A binder to this site on the invasion associated locus B family protein from Sphingomonadales must accommodate several kinds of chemistry at once. Acidic and basic side chains lie close together on the target's strands, next to exposed hydrophobic groups and loops whose backbones offer hydrogen bonds. Any polar group that the binder buries here gives up water and needs a partner in return. All structures and binding effects described here come from calculation, not experiment.

Target sequence: MLLRPHLLICALSLGSAAPVAAQQAVPAAPRTVAGASKFIQDMLTRGTAVAKPWPGFVRSSRITSVGVKGGCLVTLTLADKSALSVKLDQVVAIRPLYSANAPQASVEIKGGAQPYEGLDIFVGDNDAVRRVGDALEFMRQSCDPSAKTGF

Starting design: DEAEELEEVGREAIERYENGEFDADNAQYFLKFLIRYLQDNPEDTPPLRRLRRIQVRFEELLAAEDPDAEEERAELIEEVLETLEEI

The two are predicted to dock like this:
Amino acid sequence: MLLRPHLLICALSLGSAAPVAAQQAVPAAPRTVAGASKFIQDMLTRGTAVAKPWPGFVRSSRITSVGVKGGCLVTLTLADKSALSVKLDQVVAIRPLYSANAPQASVEIKGGAQPYEGLDIFVGDNDAVRRVGDALEFMRQSCDPSAKTGF
Amino acid sequence: DEAEELEEVGREAIERYENGEFDADNAQYFLKFLIRYLQDNPEDTPPLRRLRRIQVRFEELLAAEDPDAEEERAELIEEVLETLEEI
Repeated sequence: MLLRPHLLICALSLGSAAPVAAQQAVPAAPRTVAGASKFIQDMLTRGTAVAKPWPGFVRSSRITSVGVKGGCLVTLTLADKSALSVKLDQVVAIRPLYSANAPQASVEIKGGAQPYEGLDIFVGDNDAVRRVGDALEFMRQSCDPSAKTGF
Repeated sequence: DEAEELEEVGREAIERYENGEFDADNAQYFLKFLIRYLQDNPEDTPPLRRLRRIQVRFEELLAAEDPDAEEERAELIEEVLETLEEI
């Protein structure tokens, strides 16, 4: 169904999830919502990831499990048994914040985390932050209702 | 506007330090705003270079987990606030 060679190629420049009709091999593995969800669950439950809601001087808490529903609702269960939820279709921005020294790098999530304005996820180092940030952004873009209509 | 947000967080951190309520989680919260500001202001100017040196030192103090580092962290926050006035 992908018959508009120049326009479809531009629309697929980021390795989108419409590969079945495409005959081109992508050098890197294609991104899927299921793959991004599994990556997030795996990376954030390694025992070192920490979630810190903002604004406010609130204690951070270690992430013990991650649930993803429909690719768009991410629920973090924390070591103190509380939970934080992120509705990716309500997220305004996802930003990697890189540290000069490895342990202070974080993924900043703005919006989608009521009642908080956002959520910071600390995942150890700049490479992990970049990869987690990319996965979350991919999932967020897949949650945009207007993108699902194709118009 | 990011400068104002960093200043607001920094002043609250100093208040908490003065009240004996400033811990590593509070320091990490401030540092996030400093990193964000510096990431959005990559220019190579004397005040921004000073802030980048402060960021490095602040991160070292957090990594060391030294409880006696609270005073130095508070002093670094005051230096950030002072330096922001130059910008």

The binder is an 87-residue helical miniprotein that meets the target mainly through helix 2, flanked by helices 1 and 3. Substitutions are always in the binder, and each variant is built on and compared with the best design so far, initially the starting design.

## Variant 1: Gln28Asp

Gln28, in helix 2, hydrogen-bonds to target Gln104 and rests against Phe122. Replacing it with Asp is predicted to weaken binding greatly. Asp28 only grazes target Lys52 and Gln104, and binder Asp25 loses hydrogen bonds to Lys52 and Ser60. The shorter, charged side chain probably cannot reach the partners that glutamine serves.

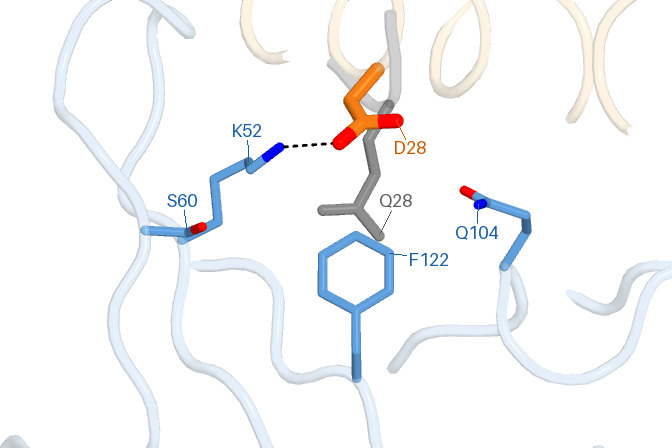
Gln28Asp with target Lys52, Ser60, Gln104 and Phe122; in close-ups the old side chain is gray, the new one orange and target residues blue. Dashes in these pictures mark polar contacts in a single prediction; only those that persist from model to model count as bonds in the text.

## Variant 2: Arg53Glu

Arg53, in helix 3, has no persistent contact with the target. Reversing its charge leaves predicted binding essentially unchanged. Glu53 is likewise out of contact, which probably explains the tolerance.

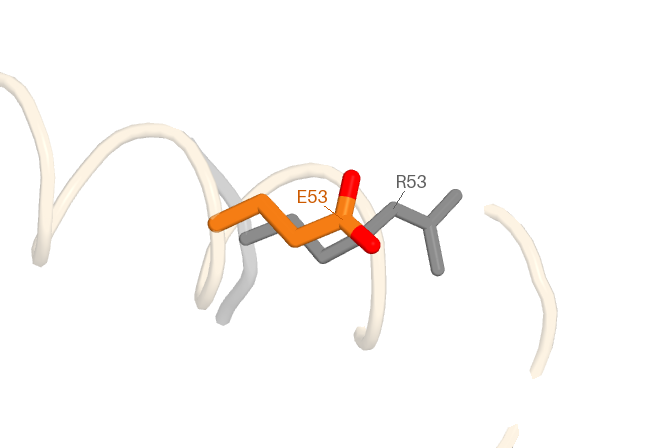
Arg53Glu, with no target residue near enough to draw.

## Variant 3: Lys32Arg + Asp40Ser + Glu59Pro

In helix 2, Lys32 lies against target Leu97 and forms salt bridges with Glu108 and Asp120, while Asp40 pairs with Arg95. Glu59, in helix 3, hydrogen-bonds to the backbone of target Ala100 and Asn101. This variant is far less likely to bind, by the model, and yields no reliable binding pose. Serine removes a charge, and proline removes a hydrogen-bonding side chain and may distort the helix, but the effects cannot be separated.

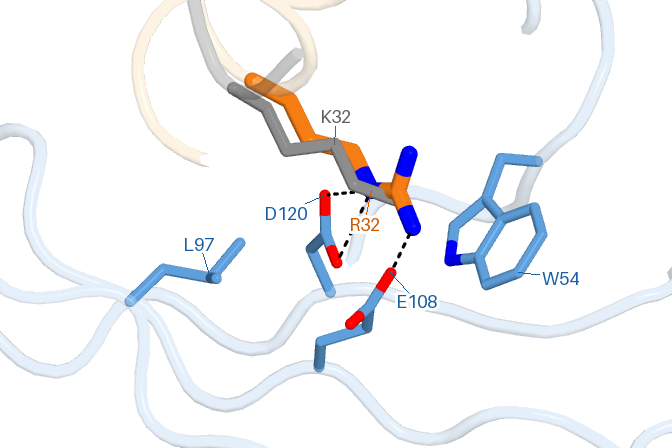
Lys32Arg with target Trp54, Leu97, Glu108 and Asp120.

## Variant 4: Asn26Asp + Lys32Leu + Glu59Asn

Binder Asn26, in helix 2, touches target Phe57; Lys32 bridges Glu108 and Asp120, and Glu59 engages the Ser99–Asn101 loop. Predicted binding stays about level, but the binder docks differently. Leu32 now meets target Pro55, Phe57, Val58, Pro115 and Tyr116, Asn59 hydrogen-bonds to Ser85, and Asp26 has no lasting partner. The result therefore does not show that the original pose tolerates these substitutions.

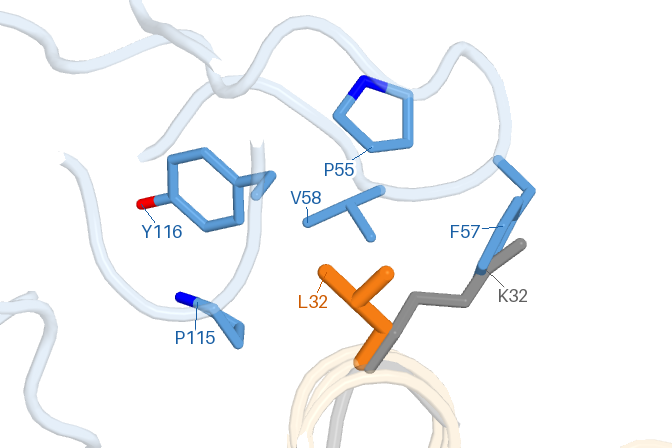
Lys32Leu, with the old binder laid onto the new pose, beside target Pro55, Phe57, Val58, Pro115 and Tyr116.

## Variant 5: Val9Glu + Asp23Glu + Gln55Glu

These binder residues sit at the rim: Val9 (helix 1) brushes target Phe57, Asp23 (a loop) brushes Arg59, and Gln55 (helix 3) brushes Tyr98–Ala100. Together the substitutions are predicted to impair binding severely. No dependable complex emerges, and the faint original contacts do not explain so large an effect.

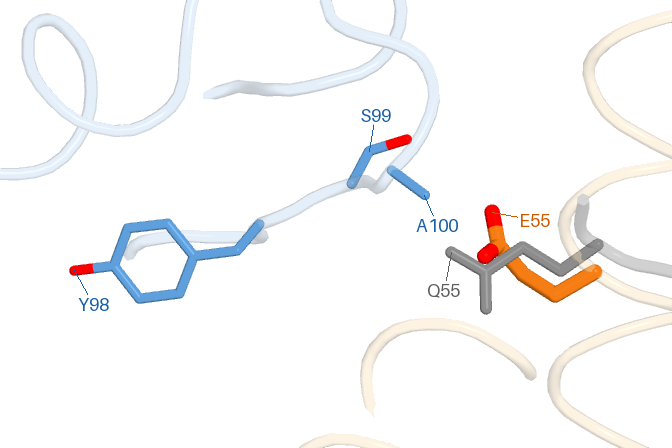
Gln55Glu with target Tyr98, Ser99 and Ala100.

## Variant 6: Glu12Leu + Arg36Gln + Leu62Ser

Glu12 (helix 1) touches target Phe57, and Leu62 (helix 3) skims Gln104. Arg36 (helix 2) lies against target Leu97 and pairs with Glu108, although close to the like-charged Arg95. The combination is predicted to diminish binding. Leu12 leaves Phe57, Ser62 remains marginal, and Gln36 keeps only faint contacts. Losing the salt bridge may outweigh any relief of repulsion, though Arg36Gln is not tested alone.

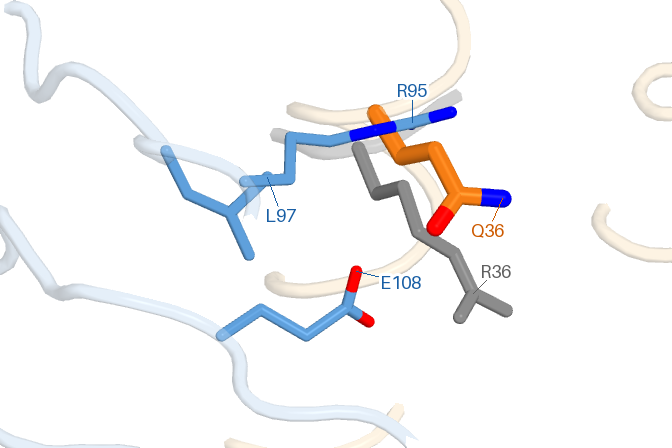
Arg36Gln with target Arg95, Leu97 and Glu108.

## Variant 7: Glu12Asp + Ile35Thr + Glu60Ile

Glu12 touches target Phe57, Ile35 (helix 2) covers Leu97 and Ser99, and Glu60 (helix 3) just reaches Asn101. By the model, this variant is less likely to bind. Thr35 keeps Leu97 but loses Ser99, Asp12 largely withdraws from Phe57, and Ile60 stays peripheral. Smaller side chains at 12 and 35 may leave the target less well covered.

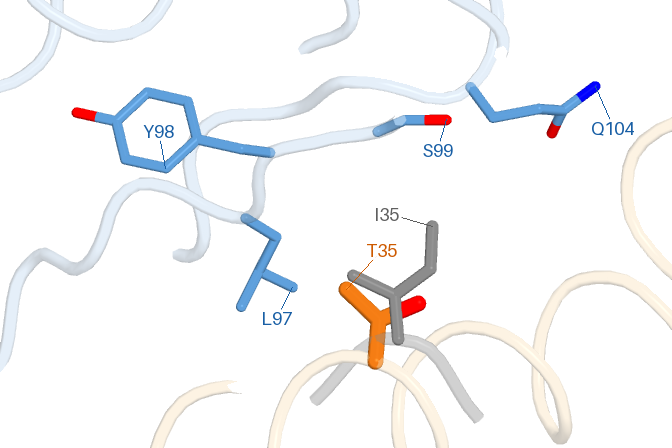
Ile35Thr with target Leu97, Tyr98, Ser99 and Gln104.

## Variant 8: Ala13Val + Asn26Leu + Tyr29Ala

Binder Ala13 (helix 1) and Asn26 both touch target Phe57. Tyr29 (helix 2) spreads across Lys52 and the Trp54–Phe57 loop and hydrogen-bonds to the Gly56 backbone. This set is predicted to weaken binding. Leu26 still meets Phe57 and Val13 does not, while Ala29 retains only a trace of contact with Lys52. Removal of the broad aromatic ring is the likeliest cause, but it is not isolated.

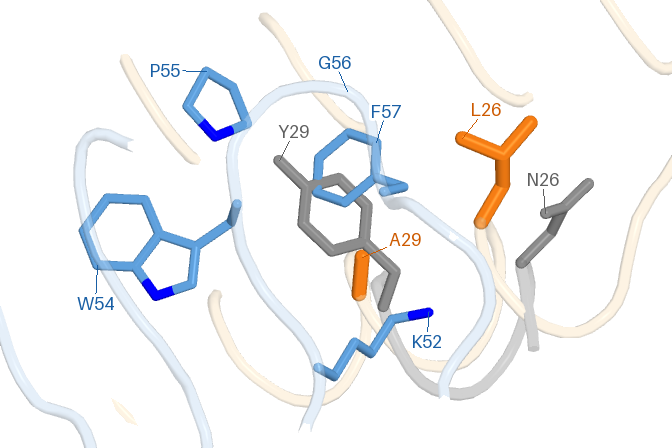
Tyr29Ala and Asn26Leu with target Lys52, Trp54, Pro55, Gly56 and Phe57.

## Variant 9: Gln55His

Gln55 lies at the edge of target Tyr98–Ala100. Histidine here has no appreciable effect on predicted binding. Its ring settles against Ser99 and Ala100, but binder Tyr29 loses contact with Lys52 and binder Lys32 fits less closely against Glu108, so gains and losses may cancel.

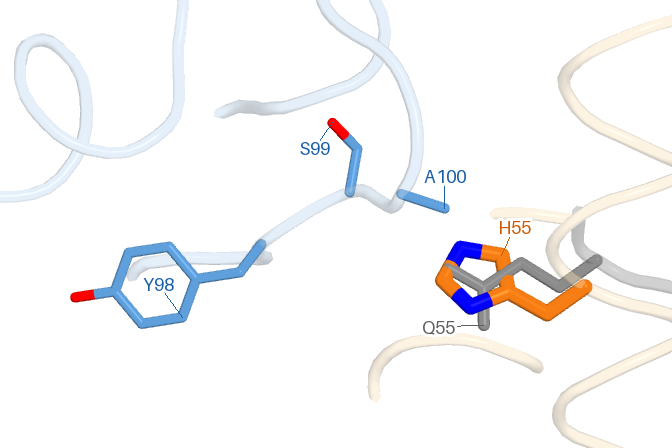
Gln55His with target Tyr98, Ser99 and Ala100.

## Variant 10: Ile35Phe

Ile35 sits against target Leu97 and Ser99. Phenylalanine is predicted to diminish binding sharply. The ring meets Ser99 and Gln104 but leaves Leu97, and binder Glu12 and Ala13 lose target Phe57. The bulkier group probably fits poorly and shifts the binder. Together with the Thr35 variant, this suggests a need for a medium-sized aliphatic side chain.

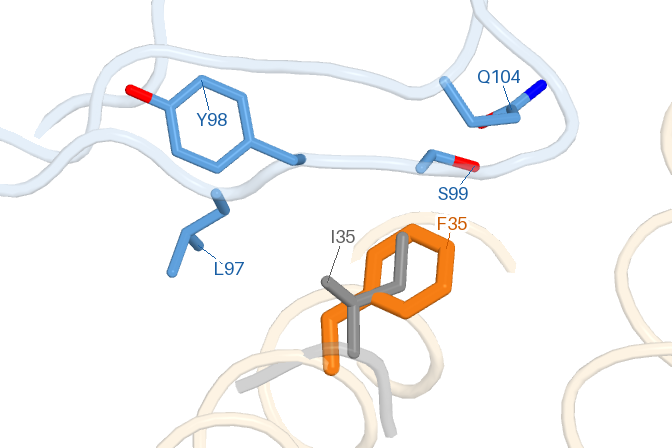
Ile35Phe with target Leu97, Tyr98, Ser99 and Gln104.

## Variant 11: Asp25Leu + Lys32Ile + Gln55Met

Asp25, in helix 2, hydrogen-bonds to target Lys52 and Ser60; Lys32 pairs with Glu108 and Asp120; Gln55 skirts Tyr98–Ala100. The modelled result is a variant far less likely to bind, with no trustworthy pose. These hydrophobic replacements cannot reproduce the side-chain hydrogen bonds and salt bridges, which is a plausible collective cause.

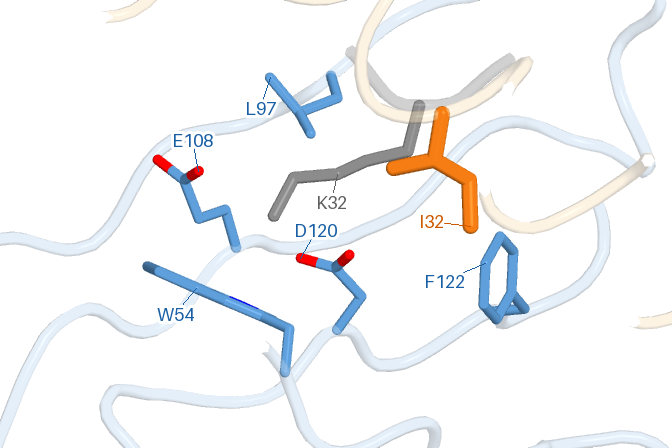
Lys32Ile with target Trp54, Leu97, Glu108, Asp120 and Phe122.

## Variant 12: Pro47Glu

Pro47, in helix 3, makes no sustained contact with the target. Glutamate is predicted to improve binding, and this variant becomes the best design so far. Glu47 is also out of contact, and a few interactions elsewhere lapse, including the hydrogen bond from binder Tyr29 to target Gly56. The contacts thus do not explain the gain; replacing proline may steady the helix.

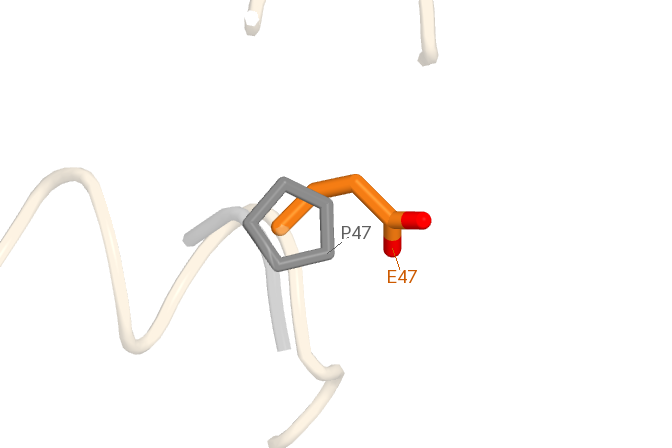
Pro47Glu, with no target residue within drawing range.

## Variant 13: Asn26Tyr + Ile35Thr + Val56Glu

In the Glu47 design, Asn26 touches target Phe57, Ile35 touches Leu97, and Val56 (helix 3) grazes Ala100 and Asn101. These substitutions are predicted to impair binding. Tyr26 reaches Gly56 as well as Phe57, but Thr35 scarcely meets Leu97 and Glu56 has no stable partner. Binder Glu59 exchanges its hydrogen bonds to the Ala100 and Asn101 backbone for one to Ser99. A looser hold on this stretch of the target may be responsible.

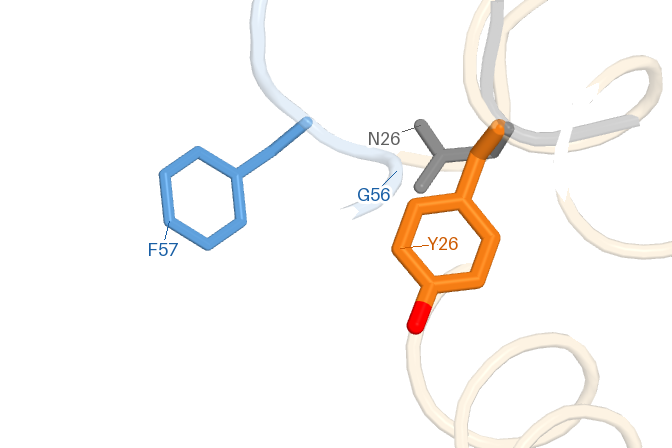
Asn26Tyr with target Gly56 and Phe57.

## Variant 14: Gln55Arg

Gln55 again makes only glancing contact with target Tyr98–Ala100. Arginine is predicted to weaken binding. Arg55 nevertheless hydrogen-bonds to the Tyr98 backbone and lies against Ser99, so the contacts do not account for the loss. Confining a long, charged side chain may cost more than the new bond returns.

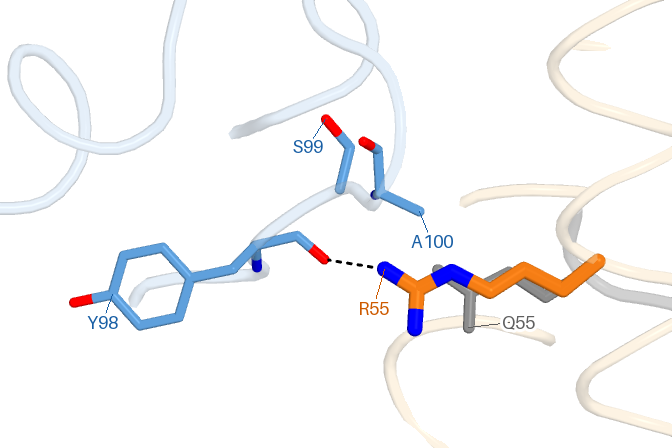
Gln55Arg with target Tyr98, Ser99 and Ala100.

## Variant 15: Ala3Leu + Leu31His + Glu60Ala

Ala3 (helix 1) is clear of the target, Leu31 (helix 2) rests on target Gln104, and Glu60 lightly touches Asn101. The combination is predicted to boost binding and is carried forward, with Glu47, as the best design so far. His31 keeps the Gln104 contact, while Leu3 and Ala60 make none.

Elsewhere, binder Asp23 and Asp25 gain salt bridges to target Arg59 and Lys52, respectively, and Asn26 hydrogen-bonds to the Gly56 backbone, although Ile35 loses Leu97. Histidine may suit the polar Gln104, and the binder may seat slightly differently, but no single substitution can be credited.

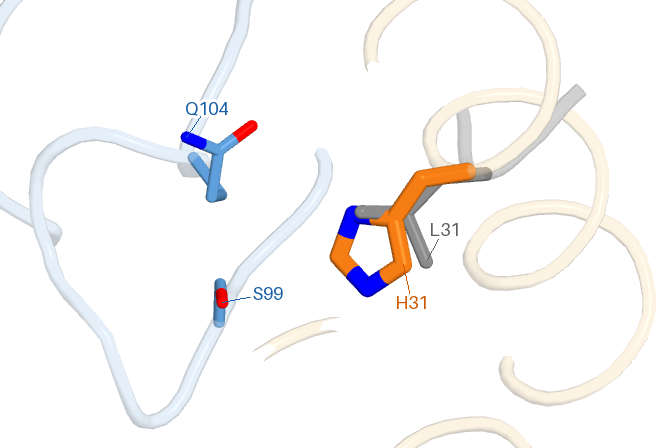
Leu31His with target Ser99 and Gln104.

## Variant 16: Arg16Ala

Arg16, in helix 1, lies against target Phe57. Shortening it to alanine is predicted to impair binding greatly. Ala16 hardly reaches the ring, and although binder Glu12 and Asn26 now touch it, the salt bridges from binder Glu5 to Lys110 and from Asp23 to Arg59 disappear. Arginine's long chain and flat, charged tip suit an aromatic face and may position this whole side of the binder.

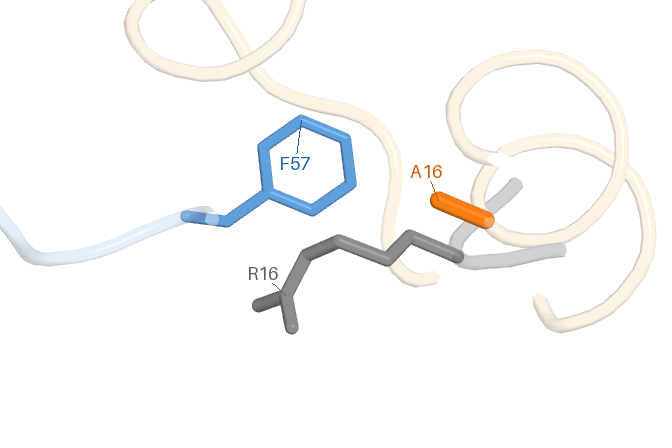
Arg16Ala with target Phe57.

## Variant 17: Arg53Glu + Phe58Ile + Glu70Asn

Arg53 and Phe58 (helix 3) and Glu70 (helix 4) have no regular contact with the target. Predicted binding is about the same after substitution, and the variant is not adopted. The new side chains also stay off the interface, consistent with the lack of effect.

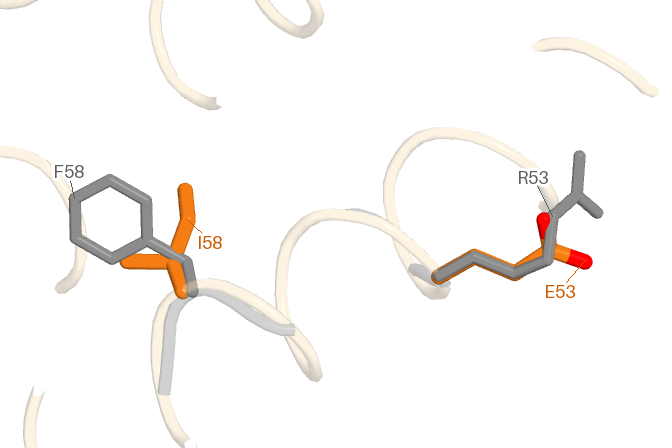
Arg53Glu and Phe58Ile, with no target residue close enough to show.

## The final design and what the target favors

The overall best is variant 15, which carries Ala3Leu + Leu31His + Pro47Glu + Glu60Ala. It is predicted to bind far better than the starting design, and its interface is modelled with confidence.

Final design: DELEELEEVGREAIERYENGEFDADNAQYFHKFLIRYLQDNPEDTPELRRLRRIQVRFEALLAAEDPDAEEERAELIEEVLETLEEI

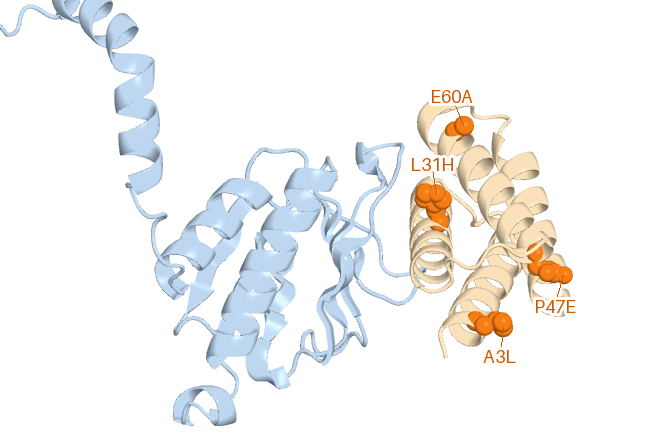
The final complex, with the target pale blue, the binder pale orange and side chains that differ from the start as orange spheres.

The predictions favor an interface carried by helix 2 and supported from both sides. Single substitutions give the clearest guidance: keep arginine at binder position 16 against target Phe57, glutamine at 28 to reach Gln104 and Phe122, and a medium-sized aliphatic residue at 35, even though Ile35 has no firm target contact in the final model.

Combined substitutions and the final structure point, less decisively, to an aromatic residue at 29 over target Trp54–Gly56 and to matched charges. Binder Lys32 and Arg36 face the acidic patch of Glu108 and Asp120, while acidic residues at binder positions 2 and 40, 5, 23 and 25 meet target Arg95, Lys110, Arg59 and Lys52, respectively. Binder Asn26, Gln39 and Glu59 supply hydrogen bonds to exposed target backbone.

The predictions also favor Glu over Pro at 47, and Leu3, His31 and Ala60 as a group, while position 53 accepts either charge. They argue against shortening the side chains at 16 and 28, placing phenylalanine at 35 or arginine at 55, and making the polar anchors at 25 and 32 hydrophobic together.